Interviewer: How does an antibody grip helices where exposed charges, many of them acidic, surround small nonpolar patches? That is the problem posed by this RNA polymerase sigma-70 region 4 domain-containing protein, possibly shown here as a single domain.

The target is: MKNTYQLELNKIENKLVVGSAKLLSKVAEAVNDLQNKKPSTKEKQNLLEEIKVGLKAYQELEVLKLHFKGVPNKTIAIDFGLSEARISQLLKKTKAEWLK

The starting Fv is: VH: QVQLQESGGGLVNLGGSMTLSCVASGFTFSKYAMSWVRQTPEKTLELVAAISDDGSETYYPDTLKGRVTISRDNAKKTLYLQMSSLNFEDTALYYCARAKLFSYLVAYWGQGTTVTVSS VL: DIELTQSPPSLPVSLGDQVSISCRSSQSLQDPYGFRYLHWYLQKPGQSPKLVIYKIVLRDSGVPDRFSGSGSGTDFTLKISRVAAEDLGLYFCSQTYDLLETFGSGTKLEIK

Predicted complex (target, then binder):
């Protein structure tokens, strides 16, 4: 009866796992460039901003993954050092970005 | 230092098949995504195929799906391209290409091997 | 489908000139997080293409600082502050917003 609902949840989880891996790859690329490309001061700032943005996006996606695994917002909030209200805001934002 | 050596080009008959090879050296081949990119006589650049570092994922333009296969042998540090049902539009200089680490952005190009499709 | 339109298709120059090459995309090449997906290549006569600028603004290794990239959204520019003989050739922009990289039509930088 609910196999279709569980199949949809599995598809969402796979998309989020793939998305997390892609975000980490973008961060790893920027870190490698910082270390190996001898960037100018301006180029360093661009790379540092990309790393900051990528890590923030990764964290937000991890919160969403825990949500779809059924972890309560209170537990997620404790694990990330955030308020439950902040977790609720992050979930709304991240669902809009990833689950159109 | 980074070297990509393509081979297998030449004259091929209309409707025929080809296999191109690319031997890599000067870097850890298994860490990089690889691509084949071709340049037409009009100088247009077209990505033909891409493959992940471990070979588990392959990507093709929709217009080429069904007649193109990219593969790699990481032990031999060799990249391959197989194409079938060749037509005149496949006449091009075919480049072996290495992506930037952790991406599919093409960053290093070989010298290319020319494929000419004739009747 | 993302289209890349380069202009001009041919750009005659004198050595030492300051030049700009334009690339326009049919859609934004920055995602909602601000990641950038527009790149530039140079193919010198008789040679294979080489990456010059990636992610709009970053110079690849060994690229002299007279090369700079700029732009946002759909409009992008490669600037060369003093053209040298080794800068002559065919310039391509490319995009990686979609998984498979695609290339612009090219701009030929050549001596008058």
């Amino acid at each position: 009866m609910k196999n279709t609902y569980q199949l949809e949840l599995n598809k969402i989880e796979n998309k989020l796992v793939v998305g997390s891996a892609k975000l980490l790859s973008k961060v790893a690329e920027a870190v490698n460039d910082l270390q190996n490309k001898k960037p100018s001061t301006k180029e360093k700032q661009n790379l540092l901003e990309e790393i900051k943005v990528g890590l923030k996006a990764y964290q937000e996606l991890e919160v969403l993954k825990l949500h779809f695994k059924g972890v309560p917002n209170k537990t997620i909030a404790i694990d990330f050092g955030l308020s439950e209200a902040r977790i609720s805001q992050l979930l709304k934002k991240t669902k809009a970005e990833w689950l159109k | 230092q980074v070297q990509l050596q393509e081979s297998g080009g030449g004259l091929v008959n209309l409707g025929g098949s080809m296999t191109l090879s690319c031997v890599a050296s000067g870097f850890t081949f298994s860490k990089y995504a690889m691509s084949w990119v071709r340049q037409t006589p009009e100088k247009t650049l077209e990505l033909v195929a891409a493959i992940s570092d471990d070979g588990s994922e392959t990507y093709y333009p929709d217009t080429l799906k069904g007649r193109v296969t990219i593969s790699r042998d990481n032990a031999k540090k060799t990249l391959y391209l197989q194409m079938s049902s060749l037509n005149f539009e496949d006449t091009a200089l075919y480049y072996c290409a290495r992506a930037k680490l952790f991406s599919y952005l093409v960053a290093y190009w070989g010298q290319g091997t020319t494929v000419t499709v004739s009747s | 489908d993302i289209e890349l339109t380069q202009s001009p298709p041919s750009l005659p120059v004198s050595l030492g000139d300051q030049v700009s090459i334009s690339c326009r995309s049919s859609q934004s090449l920055q995602d909602p997080y601000g990641f950038r997906y527009l790149h530039w290549y140079l193919q010198k006569p008789g040679q294979s293409p080489k990456l010059v600028i990636y992610k709009i603004v970053l110079r690849d290794s060994g690229v002299p600082d007279r090369f700079s990239g700029s732009g946002s959204g759909t409009d992008f520019t490669l600037k060369i502050s003093r053209v040298a003989a080794e800068d002559l050739g065919l310039y391509f922009c490319s995009q990686t917003y979609d998984l498979l990289e695609t290339f612009g039509s090219g701009t030929k930088l050549e001596i008058k």

Designer: Every structure and binding outcome here comes from a prediction model, with no assay behind it. Numbering runs sequentially along each chain. Binder residues carry VH or VL, and the rest are the target's. At the start, VH CDR-H3 meets the helix around E29, VL CDR-L1 reaches from K26 to W98, and VL CDR-L2 lies along E43 to E50. Each round is compared with the incumbent, the best design so far.

Interviewer: What does VL Y54R do, in the framework?

Designer: Predicted affinity falls sharply. The tyrosine rests against D33 and hydrogen-bonds to it, while the arginine variant has no reliable pose. Pairing arginine with aspartate sounds attractive, but charge apparently cannot replace the fit of the ring.

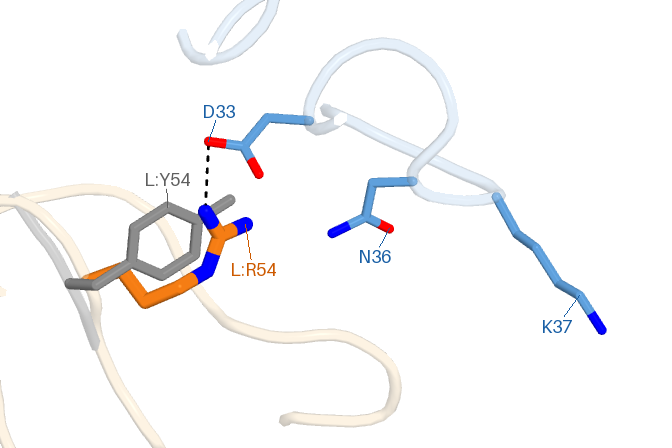
VL Y54R near D33, N36 and K37, with the old side chain gray, the new one orange and target residues blue. Dashes in these pictures mark polar contacts in a single prediction; the text follows the consensus of the predictions, so the two can differ.

Interviewer: And VL L58Y, in CDR-L2?

Designer: It outperforms the start in silico and becomes the incumbent. Leucine touches E43 and L47. Tyrosine keeps those, extends to N46 and E50, and hydrogen-bonds to E50. A broad ring with a polar tip plausibly suits this mixed surface. Elsewhere, VL Y33 gains contact with E97 and W98, while VL F35 leaves L23 and VH K100 moves off E29 and away from K37.

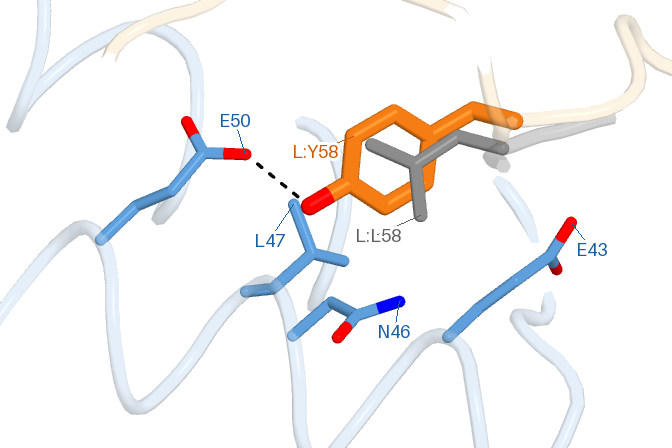
VL L58Y with E43, N46, L47 and E50.

Interviewer: What about VH F102Y, in CDR-H3?

Designer: Predicted affinity is essentially unchanged, so phenylalanine stays. Both rings lie against A28, E29 and N32, and the added hydroxyl finds no hydrogen-bond partner on the target.

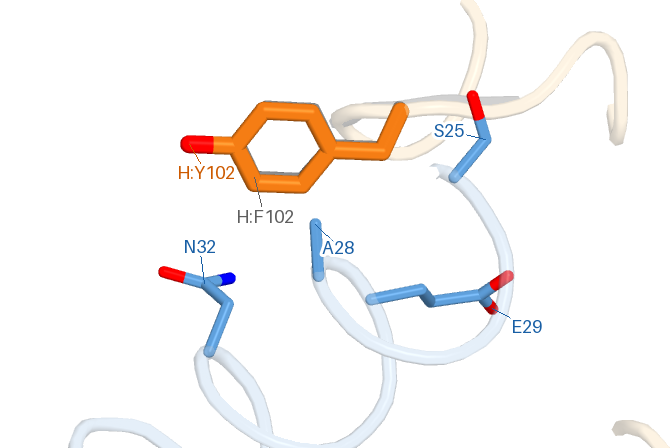
VH F102Y beside S25, A28, E29 and N32.

Interviewer: How does VL Y58M compare?

Designer: It is less likely to bind, by the model, and tyrosine remains. Methionine reaches E43 and L47, as leucine does, but gives up N46 and E50, including the hydrogen bond. New contacts from VH K100 to E29 and VL K55 to E50 apparently do not compensate.

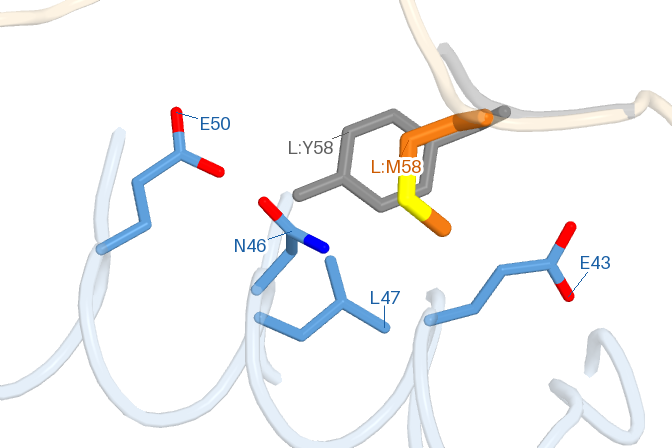
VL Y58M with E43, N46, L47 and E50.

Interviewer: What happens with VL D31W, in CDR-L1?

Designer: It is predicted to impair binding severely. The aspartate has no stable target contact, and the variant cannot be placed with confidence, so contacts do not explain this. The bulky indole might crowd the interface or distort the loop.

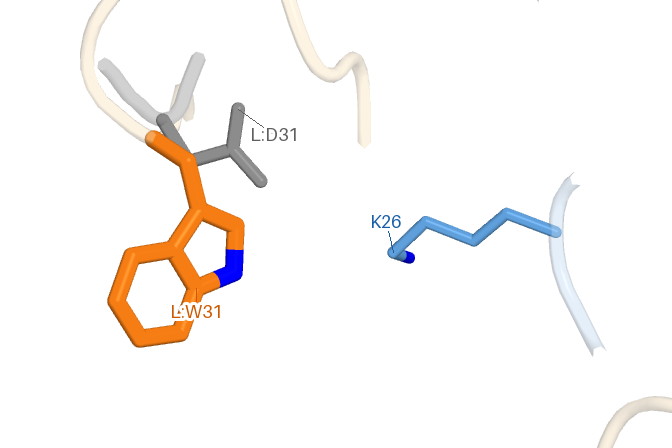
VL D31W laid onto the earlier design's pose, near K26.

Interviewer: And VH F102G?

Designer: The variant underperforms badly in silico and has no dependable pose. Glycine removes the ring covering A28, E29 and N32, and may also loosen CDR-H3.

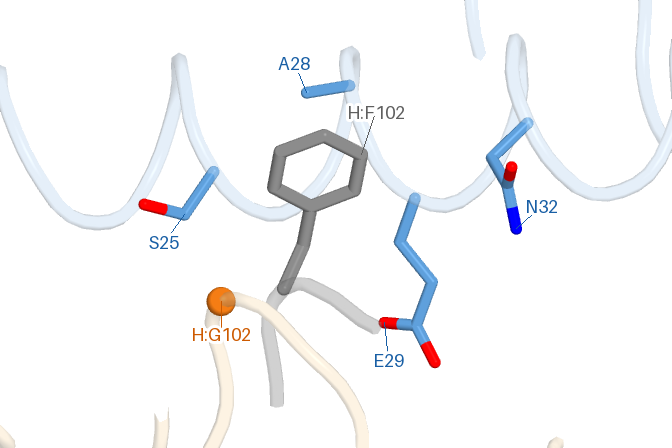
VH F102G beside S25, A28, E29 and N32.

Interviewer: What about valine there, VH F102V?

Designer: Predicted affinity again drops steeply, with the pose uncertain. Valine is nonpolar but short and branched, so it probably cannot span the helix surface as either ring does. Phenylalanine stays.

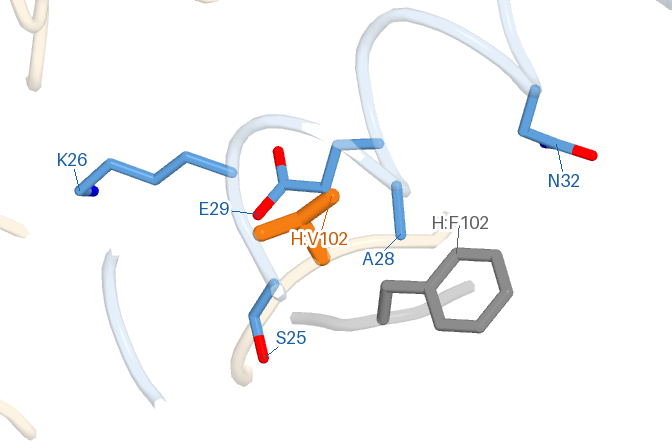
VH F102V laid onto the earlier design's pose, with S25, K26, A28, E29 and N32.

Interviewer: How does VL F35M + VL D60R fare?

Designer: The pair is far less likely to bind, by the model, and yields no trustworthy pose. VL F35, in CDR-L1, covers K26, E50, V53 and G54, while VL D60, in CDR-L2, forms a salt bridge with K37. Methionine loses the flat ring, and arginine could turn attraction into repulsion. Either or both may be responsible.

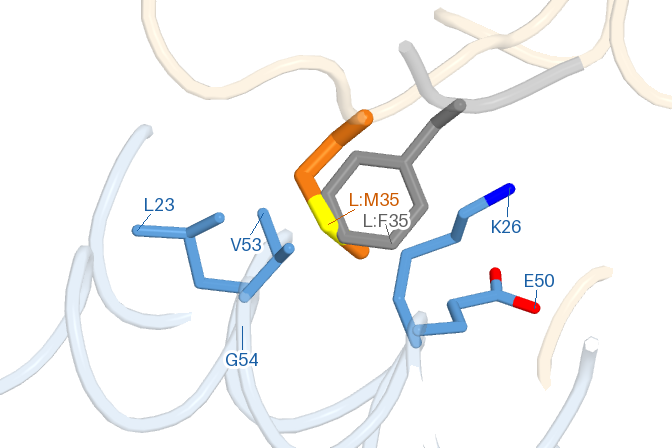
VL F35M with L23, K26, E50, V53 and G54.

Interviewer: What does VL Y54H give?

Designer: A large fall in predicted affinity, and no settled pose. Histidine is aromatic and can hydrogen-bond, but it is shorter, so it may be unable to reproduce tyrosine's hold on D33.

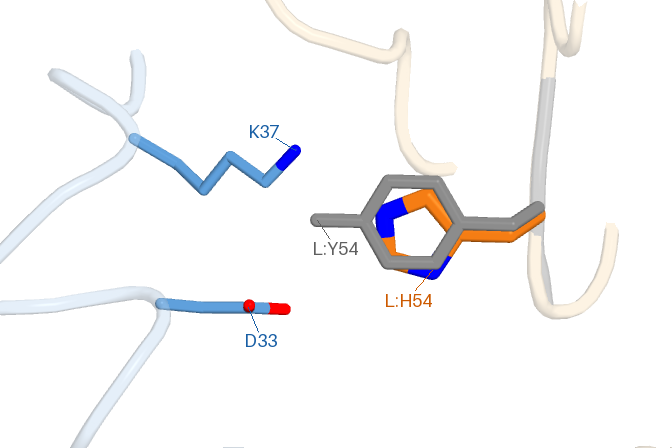
VL Y54H laid onto the earlier design's pose, near D33 and K37.

Interviewer: And VL K55I, in CDR-L2?

Designer: This is predicted to impair binding greatly. Lysine forms a salt bridge with E50, and the isoleucine variant has no convincing pose. Putting a hydrocarbon beside acidic residues probably leaves their charge poorly compensated.

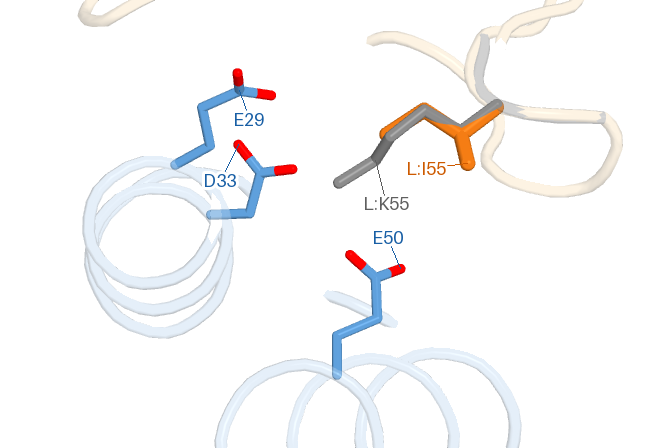
VL K55I laid onto the earlier design's pose, with E29, D33 and E50.

Interviewer: What about VL Y33N, in CDR-L1?

Designer: It underperforms the incumbent in silico. Tyrosine lies against V53, A57 and W98 and hydrogen-bonds to E97 and W98. Asparagine retains only V53, and VL F35 also loses E50. The small amide seems unable to stretch across this patch.

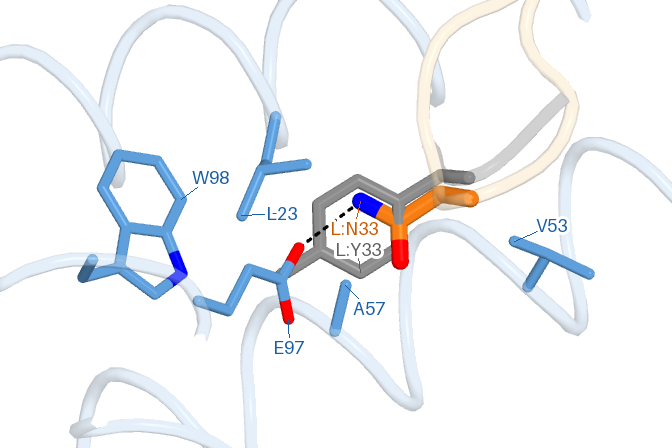
VL Y33N among L23, V53, A57, E97 and W98.

Interviewer: How about VH E57D + VL Y58L?

Designer: Predicted affinity falls a long way. Neither acid at VH 57, in CDR-H2, contacts the target steadily. The restored leucine holds only E43, losing N46, L47 and E50, and VL Y33 slips off V53, although VL F35 regains L23 and VH K100 regains E29. This fits the earlier preference for tyrosine, but the VH change may contribute too.

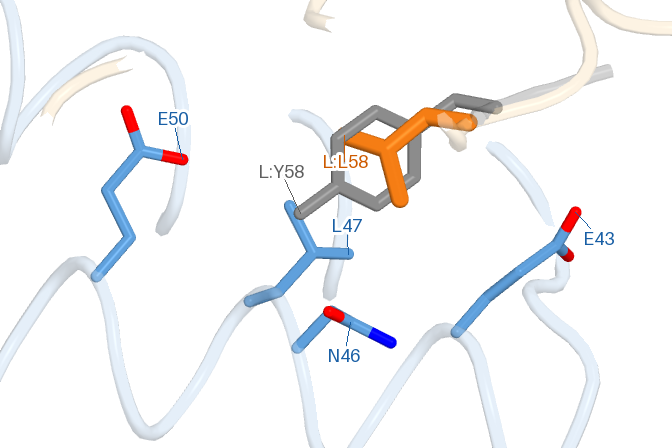
VL Y58L with E43, N46, L47 and E50.

Interviewer: And VL Y54N?

Designer: By the model, it is much less likely to bind, and its placement is unreliable. With arginine, histidine and asparagine all faring poorly, hydrogen-bonding ability alone looks insufficient. Tyrosine's shape and reach toward D33 probably matter together.

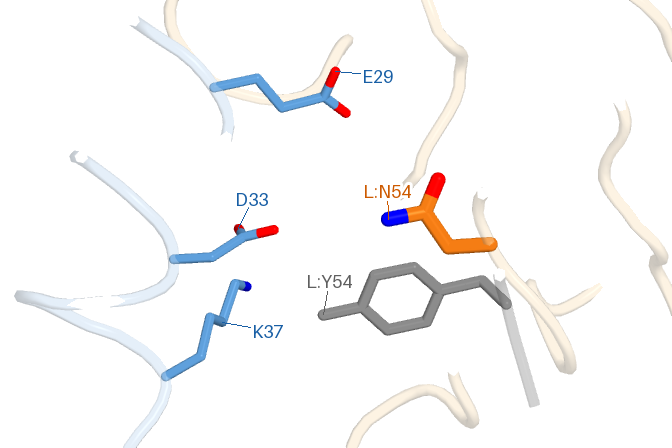
VL Y54N near E29, D33 and K37.

Interviewer: What does VH F102N do?

Designer: It underperforms heavily in silico, without a credible pose. The surface at A28, E29 and N32 is partly polar, yet a small amide serves no better than glycine or valine. Broad aromatic coverage appears to be what counts.

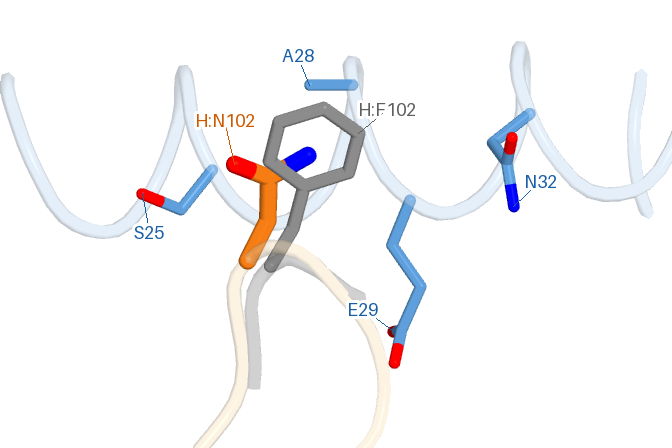
VH F102N beside S25, A28, E29 and N32.

Interviewer: And VL R36K, in CDR-L1?

Designer: Predicted affinity holds about level, and the incumbent stands. Arginine only grazes E50, and lysine makes no lasting contact. Exchanging positive side chains at the rim seems to matter little.

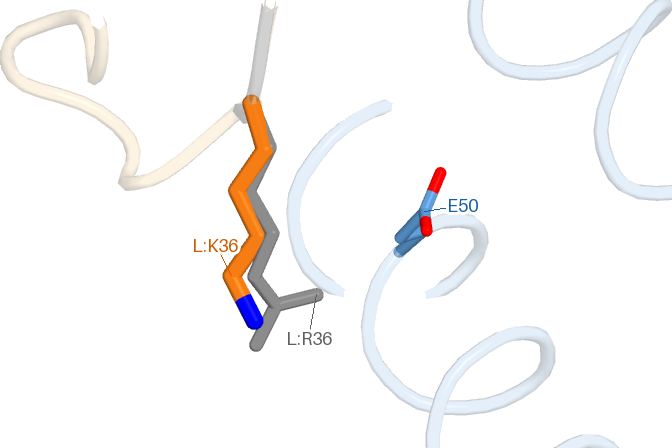
VL R36K near E50.

Interviewer: What comes of VH K100R + VL P32R?

Designer: Predicted affinity rises, and both changes enter the incumbent. In CDR-H3, lysine's salt bridge is with D33 alone. Arginine, with its broader charged group, pairs with E29 as well and leans against it, though it also nears the positive K37. In CDR-L1, proline has no steady contact by this stage, whereas arginine hydrogen-bonds to the E97 backbone and rests against W98. VL Y33 gains L23 but loses its hydrogen bond to E97. Neither change appears alone, so the credit cannot be divided.

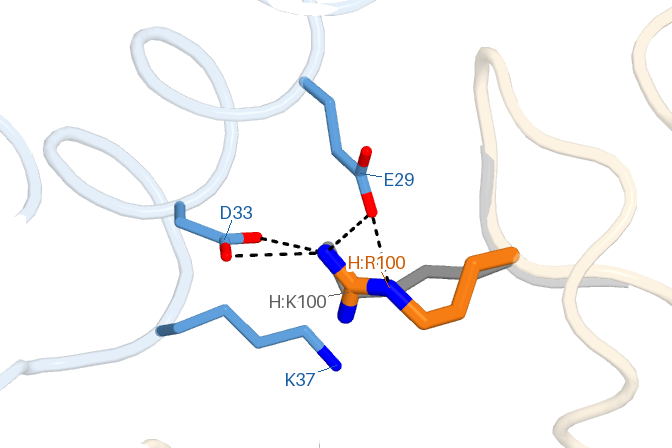
VH K100R with E29, D33 and K37.

Interviewer: And VL K55R + VL V57T, both in CDR-L2?

Designer: The pair is predicted to impair binding, so neither is kept. Arginine extends lysine's E50 salt bridge to E29 and D33, while threonine, like valine, just brushes E43 and N46. However, VL Y37 loses its hydrogen bond to K26, and VL Y58 loses one to the L47 backbone. Extra salt bridges may come at the cost of neighboring contacts, though the two changes cannot be separated.

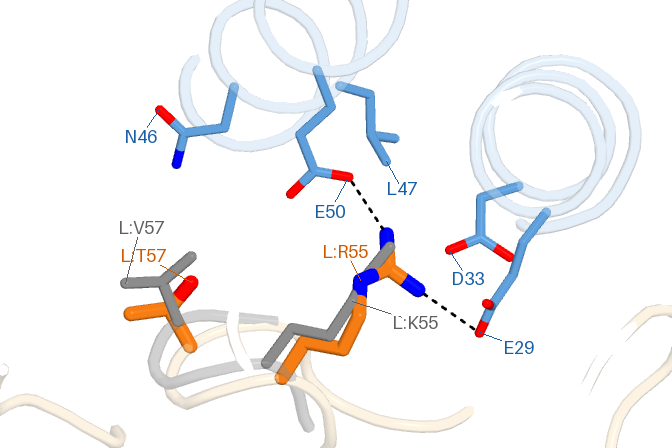
VL K55R + VL V57T with E29, D33, N46, L47 and E50.

Interviewer: Which design comes out best overall?

Designer: The one carrying VL L58Y + VH K100R + VL P32R. It far outperforms the start in silico, with moderate confidence in the modelled interface.

Its sequence is: VH: QVQLQESGGGLVNLGGSMTLSCVASGFTFSKYAMSWVRQTPEKTLELVAAISDDGSETYYPDTLKGRVTISRDNAKKTLYLQMSSLNFEDTALYYCARARLFSYLVAYWGQGTTVTVSS VL: DIELTQSPPSLPVSLGDQVSISCRSSQSLQDRYGFRYLHWYLQKPGQSPKLVIYKIVYRDSGVPDRFSGSGSGTDFTLKISRVAAEDLGLYFCSQTYDLLETFGSGTKLEIK

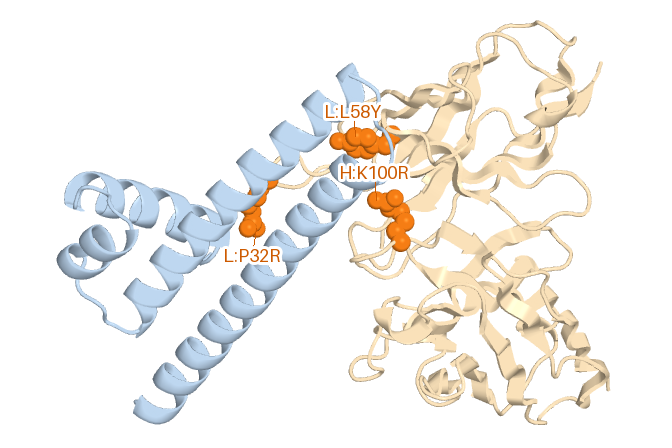
The final complex, with the target pale blue, the binder pale orange and side chains that differ from the start as orange spheres.

Interviewer: So what does this target want from a binder?

Designer: The predictions favor broad aromatic side chains across its helices: phenylalanine or tyrosine at VH 102 over A28, E29 and N32, and tyrosines at VL 54 against D33, VL 58 along E43 to E50, and VL 33 over V53, A57 and W98. VL F35 and VL Y37 add contacts around K26, though neither is varied alone.

They also favor well-placed positive charge: lysine at VL 55 for E50 and, as a pair, arginines at VH 100 for E29 and D33 and at VL 32 for E97 and W98.

They argue against replacing the rings with smaller or flexible side chains, removing the charge at VL 55, or putting tryptophan at VL 31. Nor does a nearby acid always call for arginine: added charge seems useful only when the surrounding fit survives.